Mutating a nanobody against a Bradyrhizobium DUF6894 protein

The target was a DUF6894 domain-containing protein from Bradyrhizobium.

Target sequence: MSRYFFHVVGGDREYRDDNGLRFDSSQDAAAHAAKIAAELAQDGDQYRGFAVVVTDEDDRELKRVFVKLTEASS

Starting nanobody, numbered sequentially along the chain: QVQLQESGGGLVQPGGSLRLSCAASGFTSDIITMRWYRQAPGEEREFVAFILSIPGIKNYADSVKGRFTISRDNGKNTLYLQMNSLKPEDTAVYFCVAFDDDDRLSWGQGTQVTVSS

The two are predicted to dock like this:
């Protein structure tokens, strides 16, 4: 079980996660990031092209999950 | 199971301010987002404001931008909605809503806001 951080980035904007969350694996952290991305997609186009970046405690990027339009998946 | 309790509603004159609170408790998984919705009698519920728990991104309905501010107190796990420059059309029951990592959507009971003209 390790601590993972969930940053949101897009264009020249970055929203840093100061707290992090604990998961058994980076795969579980990536699943959580996908839910964040899906929630951001519900607010229309303002987060188009944004991504949720999963890092470890050393700020190493482990995964990047892009915000997608939910309309296209239906 | 997340339990949400809203407070801070009431009667206020146009141009006045209120601060709504929503205390979240009982969750067993991480909360991903919290939202405020509102519903006037006979109308569909309407999105008001959104906050992502991590990293704290905020968003607002166009009708409330510049007047309402969503915020969260990490130490108390409490969601707030500061409502300024209130108008009669803001009259509604305001609901706190949380979405968690178990894909559960939880609603509070609501708090009445009345802006008298």
């Amino acid at each position: 079980m390790s601590r993972y951080f969930f940053h949101v980035v897009g264009g020249d904007r970055e929203y840093r996660d100061d707290n992090g969350l604990r998961f058994d694996s980076s795969q579980d952290a990536a699943a959580h990031a996908a839910k964040i991305a899906a929630e951001l997609a519900q607010d229309g186009d303002q987060y188009r092209g944004f991504a949720v970046v999963v890092t470890d405690e050393d700020d190493r990027e482990l995964k990047r999950v892009f915000v997608k339009l939910t309309e296209a998946s239906s | 199971q997340v339990q949400l309790q809203e407070s801070g509603g009431g009667l206020v004159q146009p141009g006045g301010s209120l601060r709504l609170s929503c205390a979240a408790s009982g969750f067993t998984s991480d909360i991903i987002t919290m939202r405020w919705y509102r519903q006037a009698p006979g109308e569909e519920r309407e999105f008001v404001a959104f906050i992502l728990s991590i990293p704290g991104i905020k968003n607002y309905a166009d009708s409330v931008k510049g007047r309402f501010t969503i915020s969260r107190d990490n130490g108390k796990n409490t969601l707030y909605l500061q409502m300024n420059s209130l108008k009669p059309e803001d009259t509604a029951v305001y609901f706190c809503v949380a979405f968690d990592d178990d894909d559960r959507l939880s609603w509070g009971q609501g708090t009445q806001v009345t802006v008298s003209s």

Every structure and outcome below is a computer prediction, untested by experiment.

The first candidate carried S53I and I54T in the nanobody's CDR2, and computed binding went up. Position 53 made no steady contact as either serine or isoleucine. Ile54 had rested against the target's Phe6, Asp17 and Leu21, while the smaller Thr54 kept only Asp17. A polar side chain may have suited that acidic neighbor better, though the gain could not be assigned to either mutation alone. Both were carried forward into the template, the best design so far and the base for further mutations.

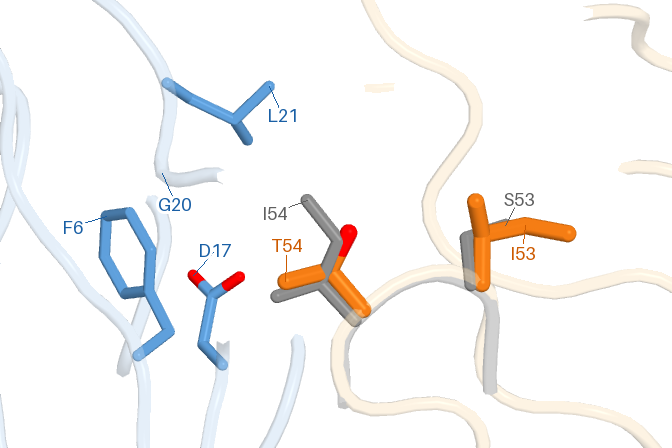
I54T and S53I with target Phe6, Asp17, Gly20 and Leu21, with old side chains in gray, new ones in orange and target residues in blue. Only one of the repeated predictions is pictured each time, with dashes for its possible hydrogen bonds; the text goes by what most predictions agree on, which may be fewer bonds.

Combining F50T, L52V and P55L left computed binding about the same. Phe50 had lain against target Leu40 and Asp43, and Leu52 against target Ile36, but their smaller replacements only grazed that surface. Leu55 kept the proline's contacts with target Val8, Tyr15 and Asp17, and the binder's Ile57 now reached target Leu40, perhaps offsetting the losses. The template stayed as it was.

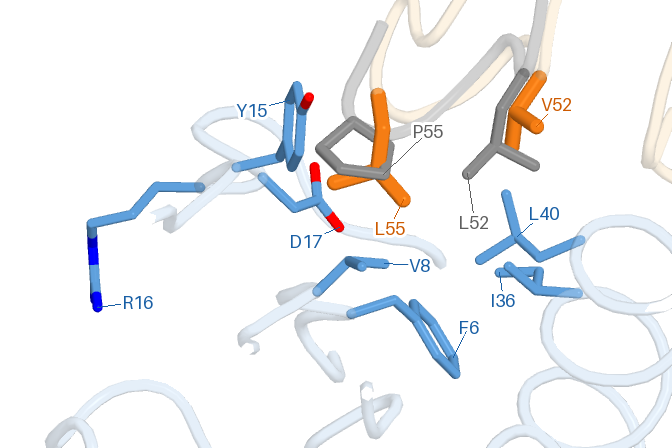
P55L and L52V with target Val8, Tyr15, Asp17, Ile36 and Leu40.

R35K, L52F and D102S together made a far poorer predicted binder. Phe52 spread across target Ile36, Glu39 and Leu40, and Ser102 gave up only a faint contact with target Lys35. However, the lysine replacing the binder's Arg35 did not keep its salt bridge to Glu39. The binder's Thr33 also lost its hydrogen bond to that glutamate, and Asp30 left target Leu21. The disruption around Glu39 was a plausible cause.

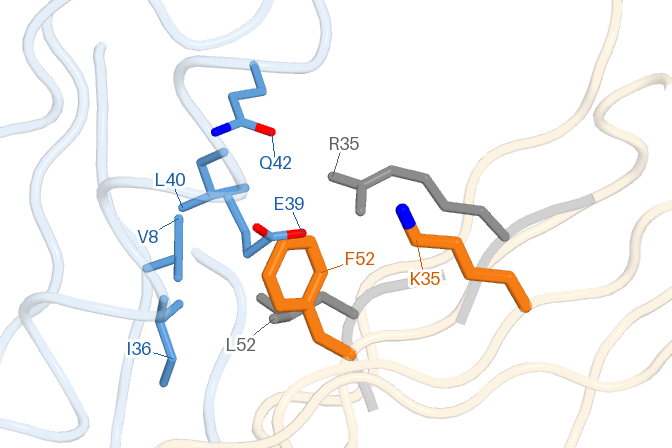
L52F and R35K with target Ile36, Glu39 and Leu40.

With D30L, F50D and L52R, computed binding went down sharply. The nanobody could no longer be placed reliably on the target, so there were no new contacts to read. Phe50 and Leu52 had covered the hydrophobic Leu40 and Ile36 on the target's helix, where burying charged groups would probably be costly. Any effect of Leu30 was hidden.

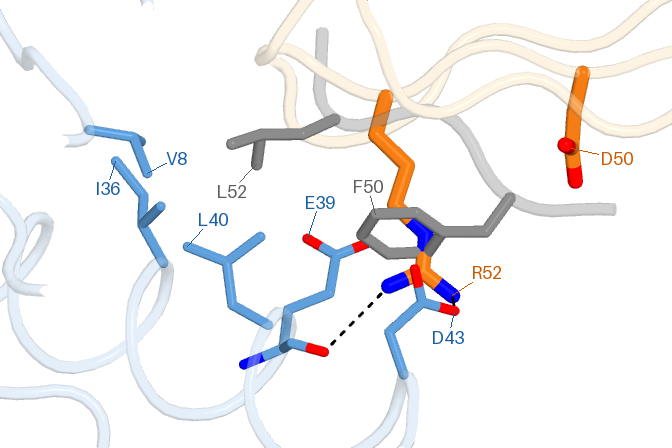
L52R and F50D with target Ile36, Glu39, Leu40 and Asp43.

The pair I32F and D103N was computed to be strongly unfavorable, and the arrangement of the complex became uncertain. In the template, the binder's Ile32 fitted against target His32, Lys35 and Ile36, while Asp103 formed a salt bridge with the same lysine. Phenylalanine may have been too bulky for that spot, and asparagine lacked the charge for the bridge. Either could have done the damage.

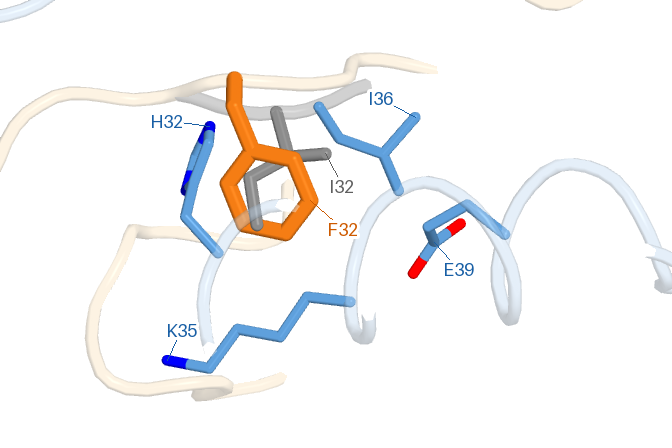
I32F with target His32, Lys35, Ile36 and Glu39.

D101E, a single mutation in CDR3, gave a poorer predicted binder. Glu101 kept the aspartate's interactions, including the hydrogen bond to target His32 and the salt bridge to target Lys35. The losses appeared in CDR1, where Asp30 parted from target Leu21 and Ile32 from target Ile36. Making room for the extra methylene may have nudged the nanobody away from those hydrophobic residues.

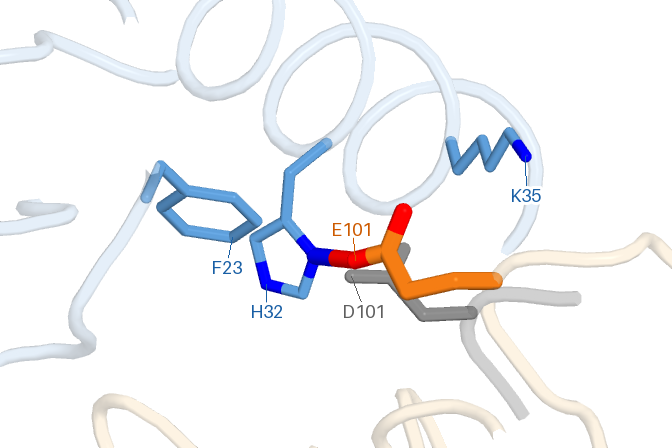
D101E with target Phe23, His32 and Lys35.

F99G, also in CDR3, sent computed binding far down. The ring of Phe99 had leaned on target Glu39, and glycine made no lasting contact. The binder's Asp101 also lost its packing against target His32 and its salt bridge to target Lys35, and Asp30 lost target Leu21. This suggested that the ring helped hold the loop in position, which a flexible glycine would do poorly.

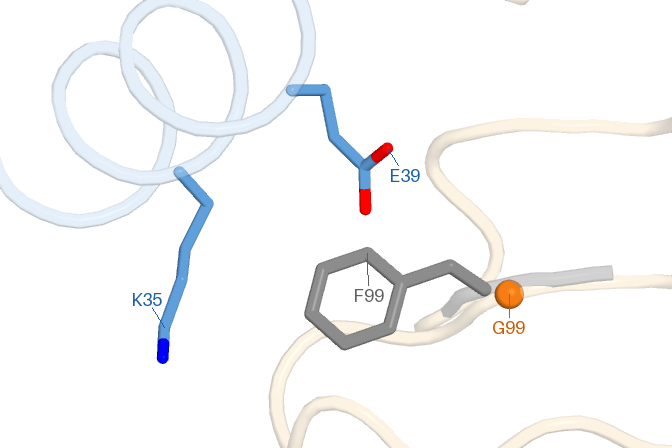
F99G with target Lys35 and Glu39.

A candidate with L52F, T54P and P55L was a much poorer predicted binder, with no dependable placement on the target. The replaced residues had touched target Ile36, Asp17, Val8 and Tyr15. Leu55 had been tolerated in an earlier combination, so suspicion fell more on the bulk of Phe52 or on the backbone constraint of Pro54, although neither was isolated.

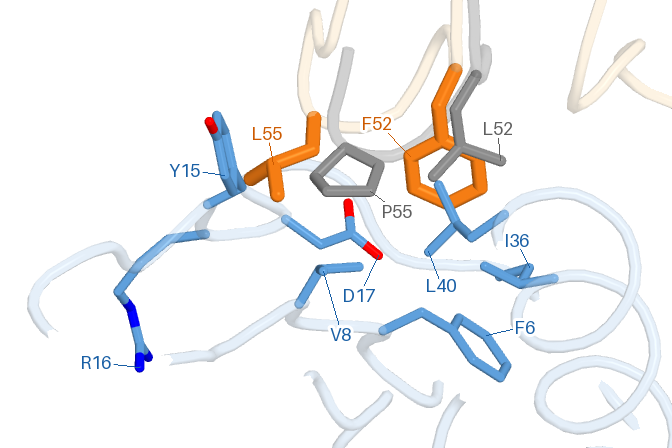
P55L and L52F, with the candidate laid onto the template's pose, beside target Val8, Tyr15, Asp17, Ile36 and Leu40.

Computed binding also went down steeply for L52R with I57L, and the modelled complex was too uncertain to interpret. Leu52 had faced target Ile36, and Ile57 had nestled among target Val8, Tyr15 and Tyr47. Both candidates containing Arg52 had now fared badly, consistent with a charge being unwelcome on that hydrophobic surface, but the altered branching at 57 could also have mattered.

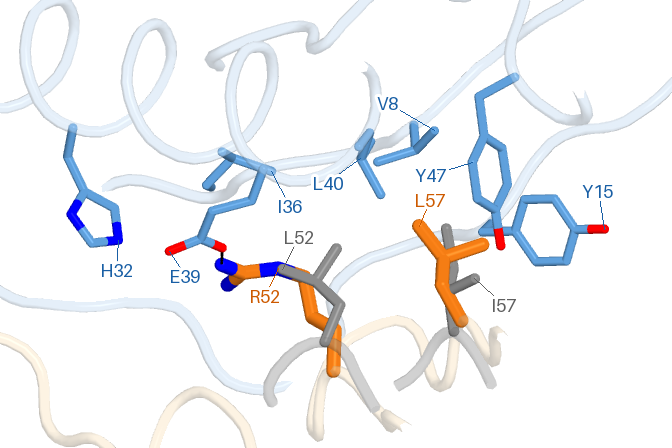
I57L and L52R with target Val8, Tyr15, Ile36, Leu40 and Tyr47.

L52I, P55K and D102V were computed to be highly unfavorable as a set, and no clear binding orientation emerged. Lys55 put a long, charged side chain where proline had met target Val8, Tyr15 and Asp17, and it removed a restraint on the loop. That may have outweighed any attraction to Asp17. Reshaping residue 52 beside target Ile36, or removing the acid at 102 near target Lys35, might have contributed.

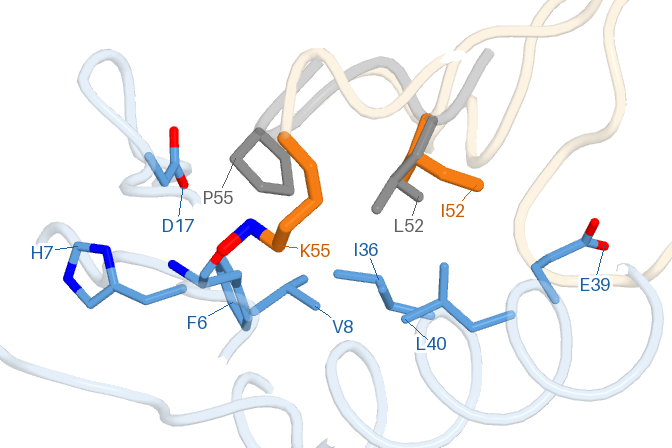
P55K and L52I with target Phe6, Val8, Asp17, Ile36 and Leu40.

Next came T33H, R35Y and T54A, which produced a far poorer predicted binder whose position on the target was unresolved. In the template, Thr33 hydrogen-bonded to target Glu39 and Arg35 paired with its charge. Replacing both with rings probably dismantled that arrangement, while alanine removed the hydroxyl near target Asp17.

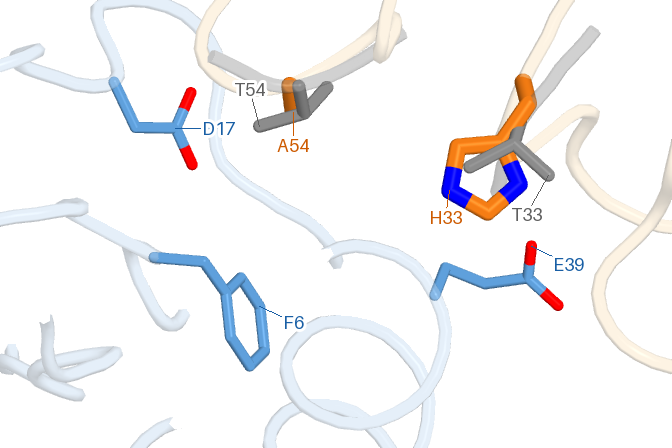
T54A and T33H with target Phe6, Asp17 and Glu39.

On its own, T33R drove computed binding a long way down and left no trustworthy picture of the complex. An arginine beside target Glu39 might seem a natural match, but the binder's Arg35 already supplied the positive charge. Threonine had both touched the glutamate and hydrogen-bonded to it, and the site probably lacked room for anything much larger.

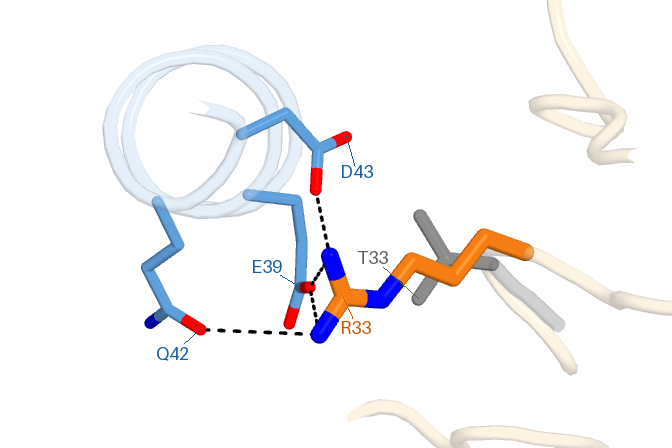
T33R with target Glu39, Gln42 and Asp43.

D101Q was computed to be unfavorable. Gln101 still lay against target His32 and hydrogen-bonded to it, but the salt bridge and backbone hydrogen bond with target Lys35 disappeared, as did the contact between the binder's Asp30 and target Leu21. Together with D101E, this suggested that position 101 needed both the negative charge and the short reach of aspartate.

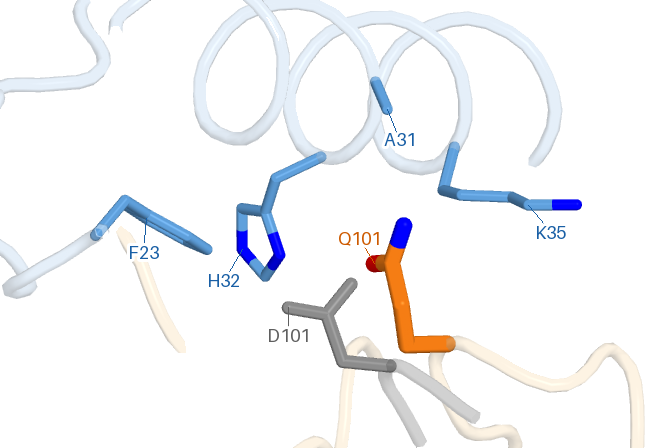
D101Q with target Phe23, Ala31, His32 and Lys35.

The candidate bearing I32H, R35Y and T54Y was a much poorer predicted binder and could not be positioned with confidence. It put a polar ring where the binder's Ile32 had met the target's helix, removed the arginine that paired with target Glu39, and added bulk near target Asp17. Any of these could have hurt. The template still held only S53I and I54T.

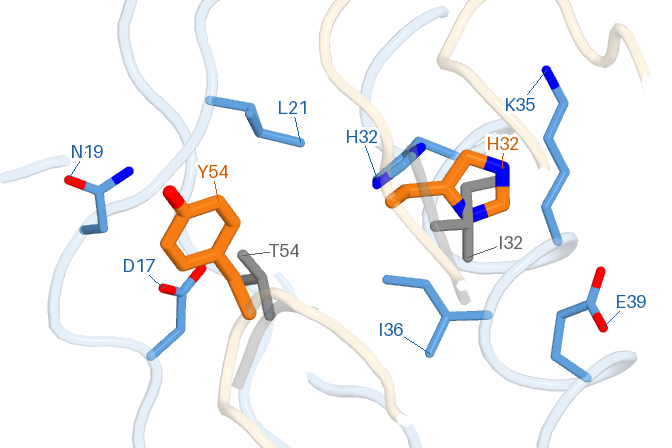
T54Y and I32H with target Asp17, Leu21, His32, Lys35 and Ile36.

With D30I, K58I and F99Y, computed binding went up. Asp30 had touched only target Leu21, whereas Ile30 also reached target Phe23 and His32. Ile58 gave up the lysine's glancing contact with target Tyr47, Tyr99 kept a ring against target Glu39, and the binder's Asp103 settled against target Lys35. A hydrophobic residue on the Leu21 and Phe23 patch was an appealing explanation, but the mutations were not separated. All three entered the template.

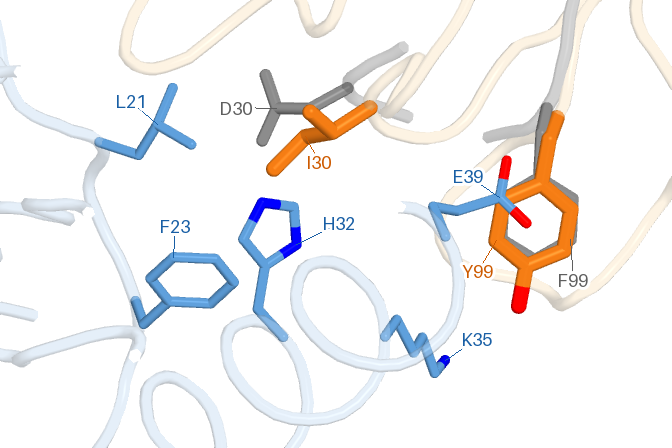
D30I and F99Y with target Leu21, Phe23, His32, Lys35 and Glu39.

On this new template, I57F and Y99R were computed to be very unfavorable. Phe57 stayed against target Tyr15 and Tyr47 but exchanged Val8 for Leu40. Arg99 gained a salt bridge to target Glu39, while the binder's Asp103 lost its packing against target Lys35. The added charge pair apparently could not make up for losing the ring at 99, for a poorer fit at 57, or for both.

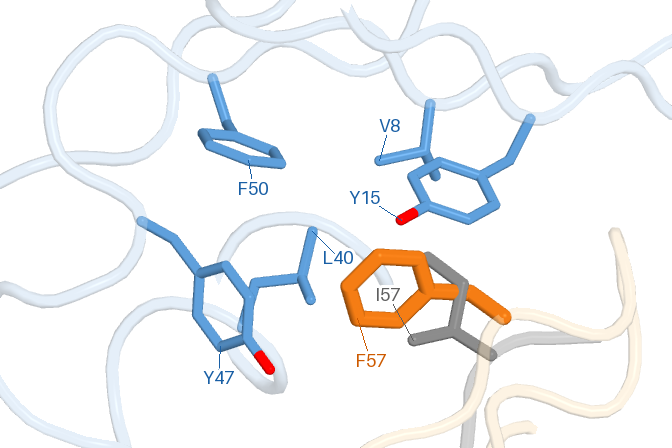
I57F with target Val8, Tyr15, Leu40 and Tyr47.

Pairing the reversion I30D with Y99L brought computed binding down heavily. Asp30 kept target Leu21 but lost Phe23 and His32. Leu99 still touched target Glu39, yet the binder's Ile32 slipped from target His32 and Asp103 no longer lay against target Lys35. The result fitted a preference for isoleucine at 30 and an aromatic ring at 99, without showing which mattered more.

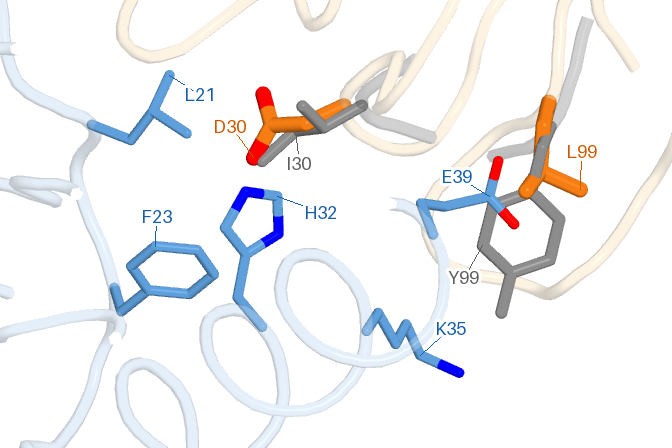
I30D and Y99L with target Leu21, Phe23, His32, Lys35 and Glu39.

T54Q made a better predicted binder. In the current template, Thr54 touched target Phe6, Asp17 and Leu21 without hydrogen-bonding to them. Gln54 let go of Phe6, kept the others, and formed hydrogen bonds to Asp17 and the backbone of target Gly20. Its longer side chain seemed to bring an amide within reach of that loop. Elsewhere the binder's Asn59 gained contact with target Tyr47, while Ile30 lost target His32 and Leu52 lost target Leu40. The mutation was kept.

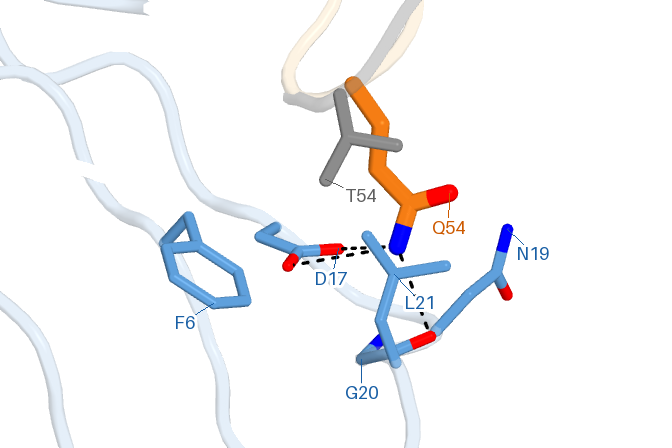
T54Q with target Phe6, Asp17, Asn19, Gly20 and Leu21.

That candidate was the best overall, a far better predicted binder than the starting nanobody, with a confidently modelled interface. It differed from the start by D30I, S53I, I54Q, K58I and F99Y.

Final sequence: QVQLQESGGGLVQPGGSLRLSCAASGFTSIIITMRWYRQAPGEEREFVAFILIQPGIINYADSVKGRFTISRDNGKNTLYLQMNSLKPEDTAVYFCVAYDDDDRLSWGQGTQVTVSS

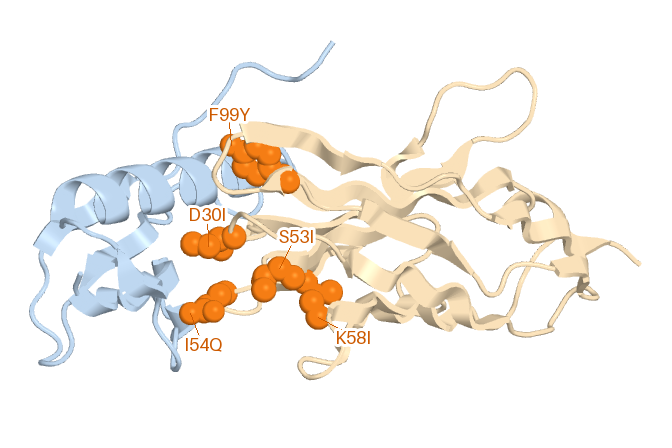
The whole final complex, with the target in pale blue, the binder in pale orange and the side chains that differ from the start as orange spheres.

Along the target's helix, the predictions favored closely fitted polar partners: the binder's Thr33 and Arg35 for target Glu39, a short acid at 101 for target His32 and Lys35, and Asp103 for the same lysine. They also favored an aromatic ring at binder position 99, since candidates with glycine, arginine or leucine there all fared much worse. The binder's Ile32, Phe50 and Leu52 covered the helix's Ile36 and Leu40, although smaller residues at 50 and 52 were tolerated in one combination.

On the neighboring strands and loops, the predictions favored isoleucine at binder position 30 against target Leu21 and Phe23, and glutamine at 54 to hydrogen-bond with target Asp17 and Gly20. The binder's Pro55 and Ile57 covered target Val8 and Tyr15, while Asn59 hydrogen-bonded to target Gln46 and Tyr47. The isoleucines at 53 and 58 made no steady target contact, and their value remained unknown.

The clearest things to avoid in the binder, each computed as a single mutation, were arginine at 33, glycine at 99 and a longer side chain at 101. Combined mutations also argued, less directly, against replacing Arg35, putting rings at 32, or placing arginine or phenylalanine at 52. In these predictions, a new salt bridge or a broader contact did not pay when existing interactions along the helix were lost with it.